Client: The target is a bacterial membrane fusion protein biotin-lipoyl like domain-containing protein.

Target sequence: MKFNSWLALSMLLSGATLALDIYPQVSSTIVEIIPPGKQVSSGDVLVKLDDRQAQLTLQHLKAIGNIKQQAFDDALLVFDQTQELYDRMVASHRDLDIAKMARNAQKRELDAHNVLIKIQMIELEKYQIKSPISGVVKQTPDLRNATNIAIPKVLIVIE

Starting minibinder: SADLLGFLLGLSPEAVAELESMPDDAQDAFLDARLAEQEAVERSAGPWSPAQRERLRRLRELKREVFRNVIRPEFRARREHERRQ

Structure prediction before any mutation:
Amino acid sequence: MKFNSWLALSMLLSGATLALDIYPQVSSTIVEIIPPGKQVSSGDVLVKLDDRQAQLTLQHLKAIGNIKQQAFDDALLVFDQTQELYDRMVASHRDLDIAKMARNAQKRELDAHNVLIKIQMIELEKYQIKSPISGVVKQTPDLRNATNIAIPKVLIVIE
Amino acid sequence: SADLLGFLLGLSPEAVAELESMPDDAQDAFLDARLAEQEAVERSAGPWSPAQRERLRRLRELKREVFRNVIRPEFRARREHERRQ
Repeated sequence: MKFNSWLALSMLLSGATLALDIYPQVSSTIVEIIPPGKQVSSGDVLVKLDDRQAQLTLQHLKAIGNIKQQAFDDALLVFDQTQELYDRMVASHRDLDIAKMARNAQKRELDAHNVLIKIQMIELEKYQIKSPISGVVKQTPDLRNATNIAIPKVLIVIE
Repeated sequence: SADLLGFLLGLSPEAVAELESMPDDAQDAFLDARLAEQEAVERSAGPWSPAQRERLRRLRELKREVFRNVIRPEFRARREHERRQ
């Protein structure tokens, strides 16, 4: 009975091969997908999903954002003018408080809307699925019969 | 504000009205519980990579930011206005 220390050491150095199942976070049509057999690095794009509707949603939110920015700028201008008049003892403390409250209300509206824009930008990140590891693409969906991606389905297997 | 909460947290108008009536610490507890419910549903949808988990965490933090910095002040302002009527 012969012990082969080179084979035993080789087995220890190989370690466990981790198969990683990649799941989509959004349902959409696959526009581009990496073929099986390709080597990938961490951060490489594996799948591009159709983001046209999500992009139009973002553009709509940005257009509304411009309207809300103008409303805040207008309220800020009125406040600044009222502050100047108050400093010159022409406007009352009440006038200044009213202008301040109006400015603050418009600021809150703008800030809430800017968070919606940030949320939509994060939503768009779901439309490009990137590899979390380096490895080889082992399995991809069969696009001949493929429909929209459904959660919680494995989309790609990387080893 | 009610529309925003419905969008972010999936709350009915009746649930929003109940939330508005709560003191701040009860609102925080409700928000944490609702976000934990949403996280549990997301968790069942798949194992997520570290980057995917971080994306979900960022979304939850943005929801908290909107509630605490925008919605809660609007609740307080409405209650103050009604008290003065």

Consultant: The structures and binding outcomes here are all computed predictions, not measurements.

Client: I'm planning to introduce R58E and N69L into the binder. What happens to predicted binding?

Consultant: It drops sharply, and the design has no reliable bound position. Both sites are in helix 4. R58 lies against the target's I122 and forms a salt bridge with its E125, while N69 has no steady partner. Placing an acid opposite E125 probably turns attraction into repulsion, though this pair doesn't separate the two mutations.

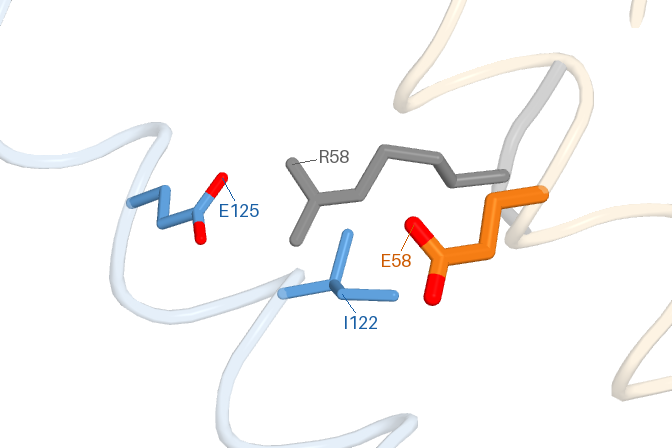
R58E near target I122 and E125, with the old side chain gray, the new one orange and target residues blue. In every panel, a dashed line is a polar contact in that particular model; the description keeps to bonds found in a majority of the models.

Client: True or false: R55Q would boost the binder's predicted affinity.

Consultant: False; predicted affinity falls steeply. R55, in helix 4, hydrogen-bonds to target Q25, rests against I122, E125 and K126, and pairs its charge with E125. Glutamine is shorter and neutral, so it cannot keep that salt bridge, which may help explain why no convincing complex emerges.

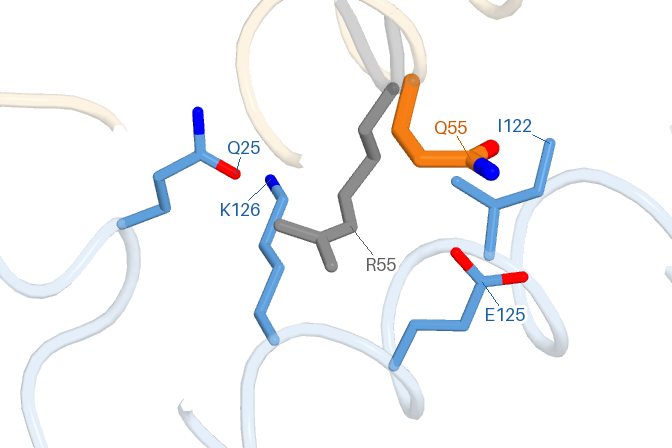
R55Q laid onto the earlier design's pose, with target Q25, I122, E125 and K126.

Client: Is R55H an improvement or a regression over the current lead?

Consultant: A large predicted regression, with the binder's placement left uncertain. Histidine is short and mostly uncharged at neutral pH, so it probably cannot link target Q25 and E125 as arginine does.

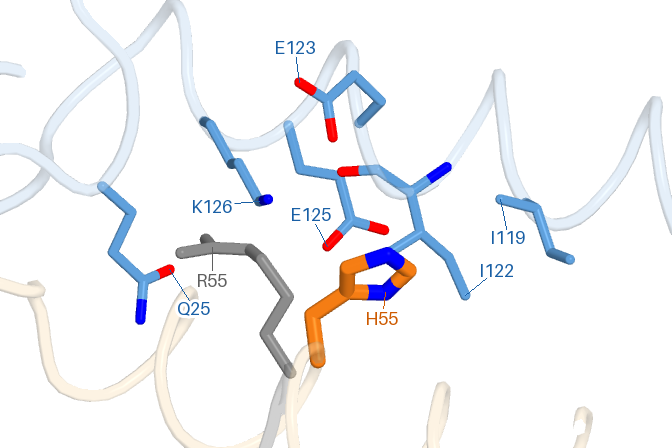
R55H laid onto the earlier design's pose, among target residues including Q25, I122, E125 and K126.

Client: Will the target be bound less tightly in the model after P47Q and E65V?

Consultant: Yes, it's predicted to be held far less tightly, with no settled arrangement. The binder's loop residue P47 sits against target Y23, whereas its E65, in helix 4, has no steady contact. Losing proline's rigid ring may loosen the loop, and valine is a poorer helix former than glutamate. Either could be responsible.

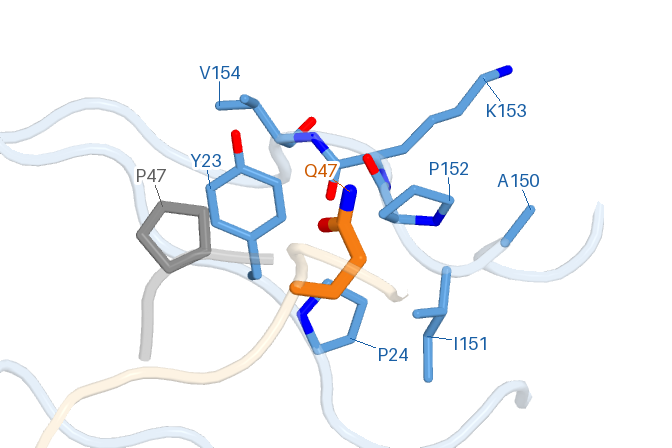
P47Q laid onto the earlier design's pose, near target residues including Y23, P24, P152 and K153.

Client: Does S49L improve complementarity at the interface?

Consultant: No, predicted binding is about unchanged, so the current lead stays. Serine in this binder loop touches target P132, while leucine finds no steady partner. The binder's W48 also loses contact with target Y23 and Q25, and its Q52 loses a hydrogen bond to the Y23 backbone. The contacts don't explain why those losses cost so little.

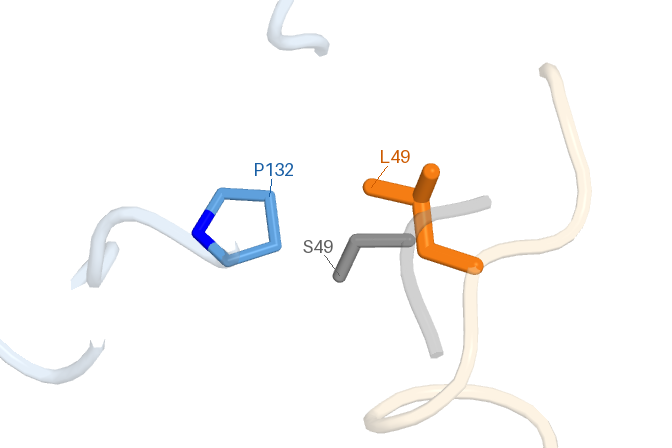
S49L beside target P132.

Client: True or false: Q52D with R55P strengthens modelled binding.

Consultant: False; modelled binding gets much weaker, and the design doesn't dock convincingly. In the current lead, Q52 of helix 4 hydrogen-bonds to the target's Y23 backbone and, through its own backbone, to target Q25. Aspartate lacks glutamine's donor group, while proline removes R55's salt bridge and may distort the helix. Their shares of the damage can't be separated.

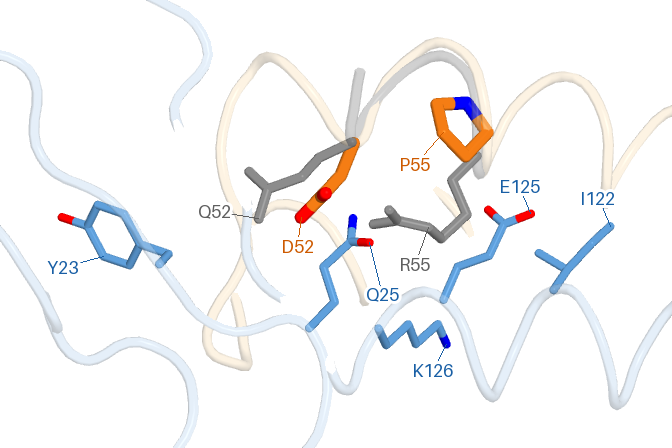
R55P and Q52D laid onto the earlier design's pose, with target Y23, Q25, I122, E125 and K126.

Client: Suppose I introduce L59W. What happens to predicted binding?

Consultant: It decreases greatly, leaving no dependable binding mode. L59, in helix 4, nestles against the target's I119 and I122. Tryptophan is hydrophobic too, but its broad, rigid rings are probably the wrong size and shape for this spot between helices.

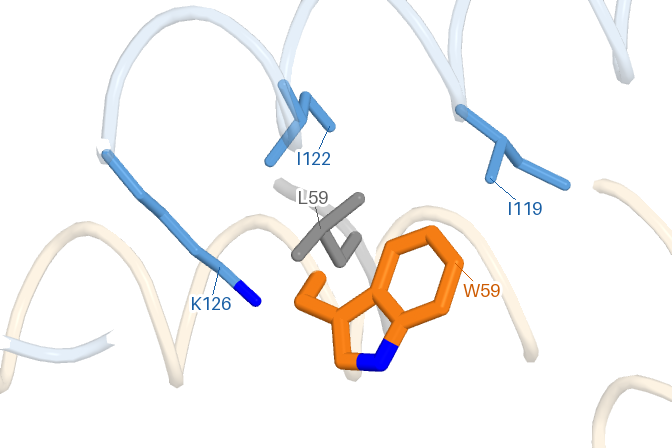
L59W with target I119, I122 and K126.

Client: True or false: R58A with L62V would raise the expected affinity.

Consultant: False; expected affinity goes far down, and the complex becomes poorly defined. On helix 4, L62 meets target V115, K118 and I119, while R58 reaches target I122 and E125. Valine shortens the hydrophobic reach and alanine gives up a salt bridge, so either or both may matter.

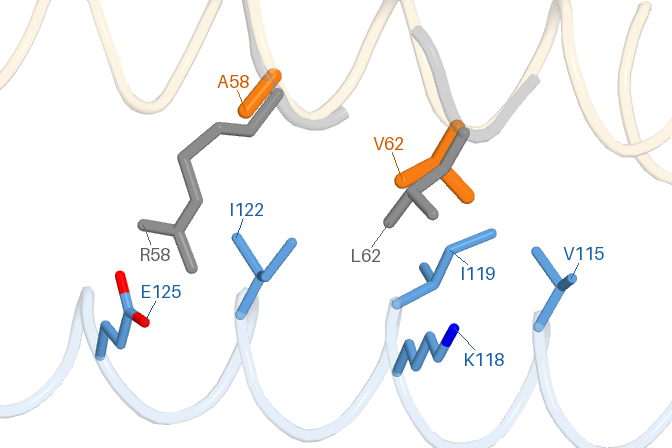
L62V and R58A laid onto the earlier design's pose, with target V115, K118, I119, I122 and E125.

Client: Is the L4M design an improvement or a regression?

Consultant: Neither; it's predicted to perform on par, and isn't kept. Leucine and methionine at this helix 1 position both lean on target L116, and the binder's E65 gains a contact with target V115. One medium-sized hydrophobic side chain apparently substitutes for another here.

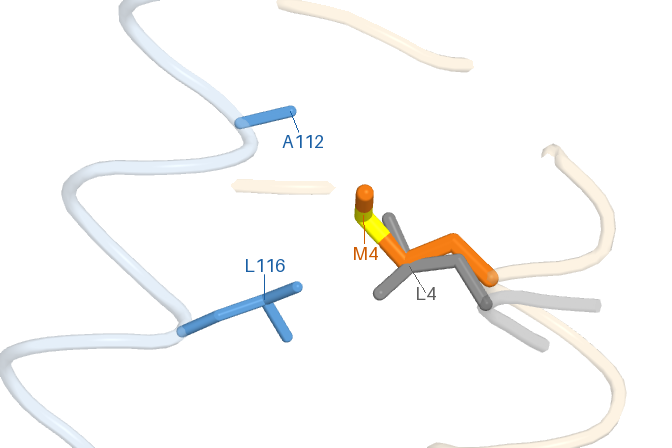
L4M near target A112 and L116.

Client: Is the target expected to be bound less tightly after Q52T?

Consultant: Yes, much less tightly in the prediction, with no clear docking position. Glutamine reaches the target's Y23 backbone and lies along its Q25. Threonine is shorter and branches close to the backbone, which may suit neither that target loop nor the binder's helix.

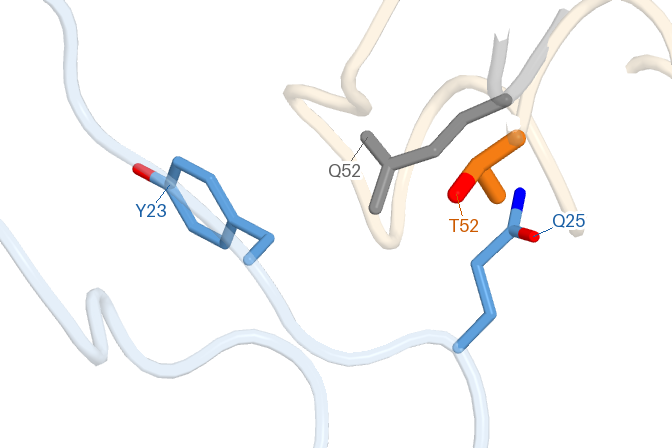
Q52T laid onto the earlier design's pose, with target Y23 and Q25.

Client: Does R55K improve the fit with the target?

Consultant: No, predicted binding worsens severely, and no trustworthy complex forms. Lysine keeps the positive charge, so charge alone seems insufficient. Arginine's flat guanidinium group, with several hydrogen-bond donors, is probably what lets it engage target Q25 and E125 together.

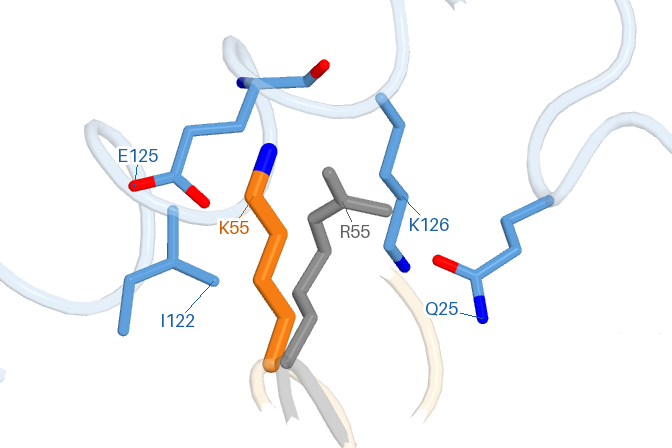
R55K laid onto the earlier design's pose, with target Q25, I122, E125 and K126.

Client: True or false: Q52M strengthens predicted binding.

Consultant: False; it's predicted to be far weaker, with the binder's position unresolved. Methionine has similar length but no amide, suggesting that glutamine's shape and polarity together suit target Y23 and Q25. The bond to the Y23 backbone can't be the whole story, since S49L loses it harmlessly.

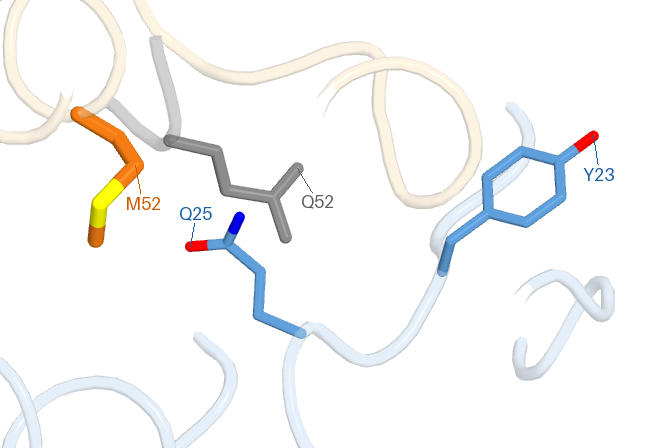
Q52M beside target Y23 and Q25.

Client: I'm considering W48R. What happens to binding in the model?

Consultant: Modelled binding decreases, though the design still docks. The loop's tryptophan covers target Y23, P24 and Q25, while arginine makes no lasting contact. The binder's A45 picks up target Y23, but its S49 lets go of target P132. A long, charged side chain may sit poorly beside this uncharged stretch.

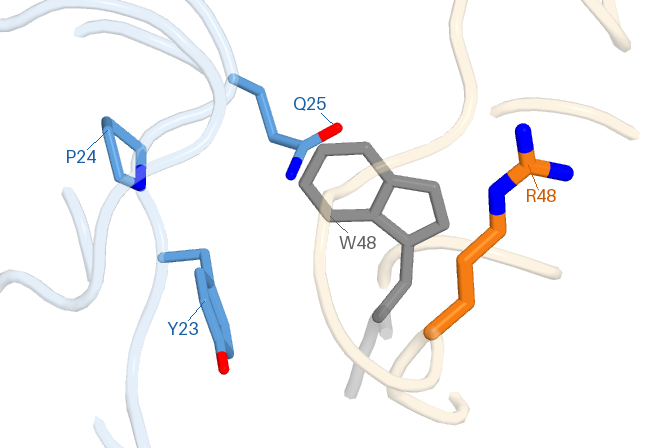
W48R with target Y23, P24 and Q25.

Client: True or false: L59A would boost computed affinity.

Consultant: False; computed affinity drops heavily, without a credible bound arrangement. Alanine probably leaves a gap where leucine meets target I119 and I122. Taken with L59W, this suggests the site needs a hydrophobic side chain of about leucine's size.

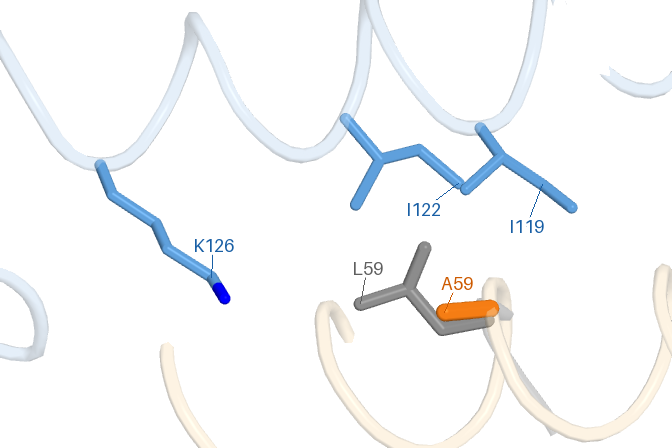
L59A with target I119, I122 and K126.

Client: Is W48Q with L56A an improvement or a regression over the current lead?

Consultant: A predicted improvement, and it replaces the starting design as the current lead. In the loop, Q48 only grazes target Q25, giving up tryptophan's broad contact. In helix 4, A56 loses leucine's faint touch on that same residue. The gains appear elsewhere: binder L8 meets target L116, and binder E42 forms a salt bridge with target K126. Smaller side chains may let the binder settle more favorably, but neither mutation can be credited alone.

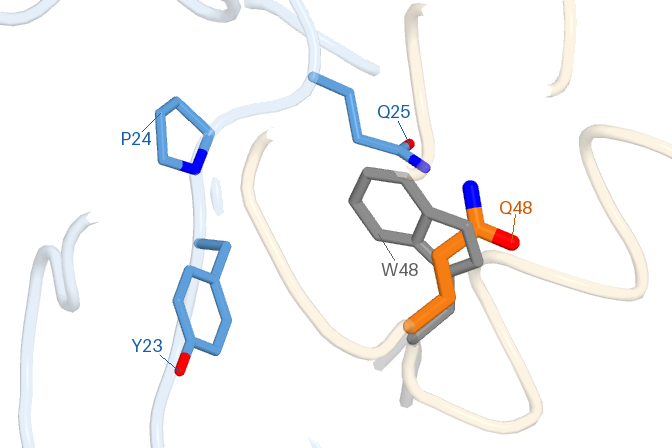
W48Q with target Y23, P24 and Q25.

Client: Will modelled binding be looser if R55H goes into this new lead?

Consultant: Yes, it's predicted to be far looser, again with no secure placement. R55 still links target Q25 and E125 in the current lead, and the added contacts elsewhere apparently cannot make up for replacing it.

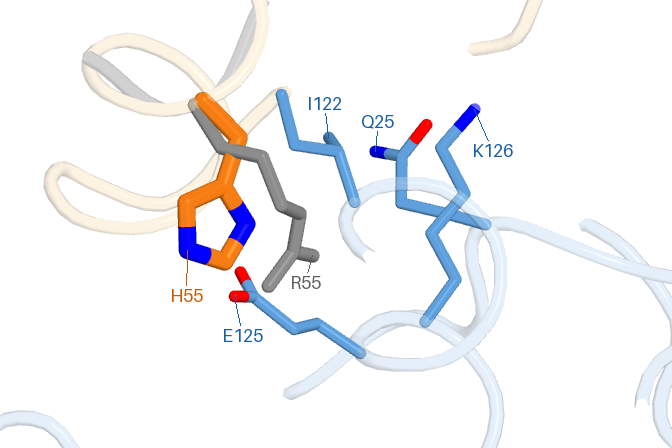
R55H with target Q25, I122, E125 and K126.

Client: Does N69L by itself improve the current lead's complementarity?

Consultant: No, predicted binding is essentially unchanged, so N69 stays. Asparagine just brushes target R108, whereas leucine rests on target A112. The binder's E65 and V66 also gain contacts with target V115 and L116, respectively, without evident benefit. This points toward R58E as the trouble in the earlier pair, although the background now differs.

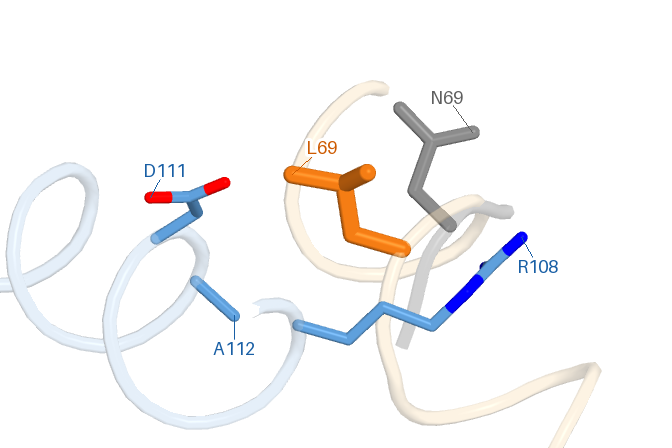
N69L near target R108, D111 and A112.

Client: True or false: S49T strengthens predicted binding to the target.

Consultant: True, predicted binding improves, and this becomes the current lead. Serine and threonine both sit against target P132, so the contacts don't explain the gain. Threonine keeps the hydroxyl and adds a methyl group, which might fit the proline ring more snugly, where the larger leucine loses touch.

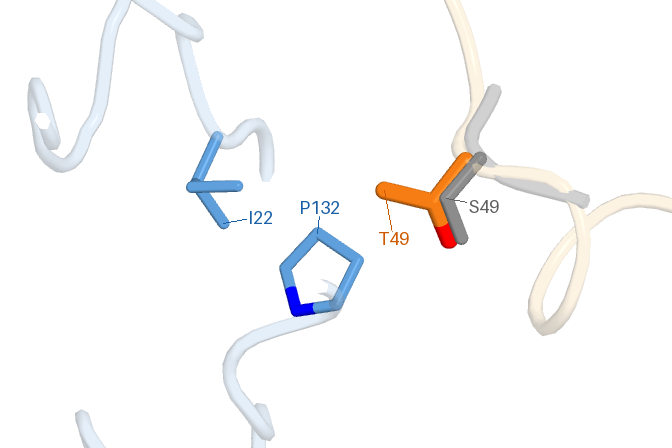
S49T near target I22 and P132.

Client: Which design is best overall?

Consultant: The one carrying W48Q, S49T and L56A. It's predicted to bind far better than the start, with a confidently modelled interface.

Its sequence: SADLLGFLLGLSPEAVAELESMPDDAQDAFLDARLAEQEAVERSAGPQTPAQRERARRLRELKREVFRNVIRPEFRARREHERRQ

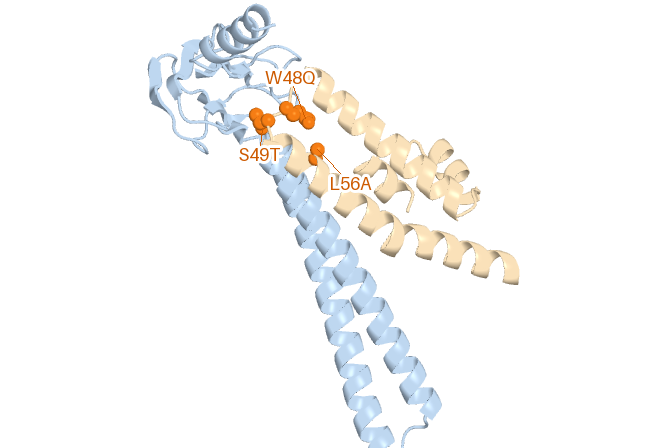
The whole final complex, with the target pale blue, the binder pale orange and side chains that differ from the start as orange spheres.

Client: What does this target want from a binder?

Consultant: The predictions favor a helix laid along the target's hydrophobic V115, I119 and I122, using the binder's L59, L62 and V66. Binder L4 and L8 cover target L116, with methionine tolerated at 4. Beside that patch, they favor arginine at 55 for target Q25 and E125, probably arginine at 58 for E125 too, and glutamine at 52 for target Y23 and Q25. Binder E42 adds a charge partner for target K126.

Near the target's loops, they favor threonine at 49, and glutamine at 48 together with alanine at 56. Keeping the binder's P47 is prudent, though its role, like that of L62, isn't isolated. They argue against replacing R55, even with lysine, replacing Q52, making residue 59 much larger or smaller, putting arginine at 48 and, probably, facing target E125 with an acid.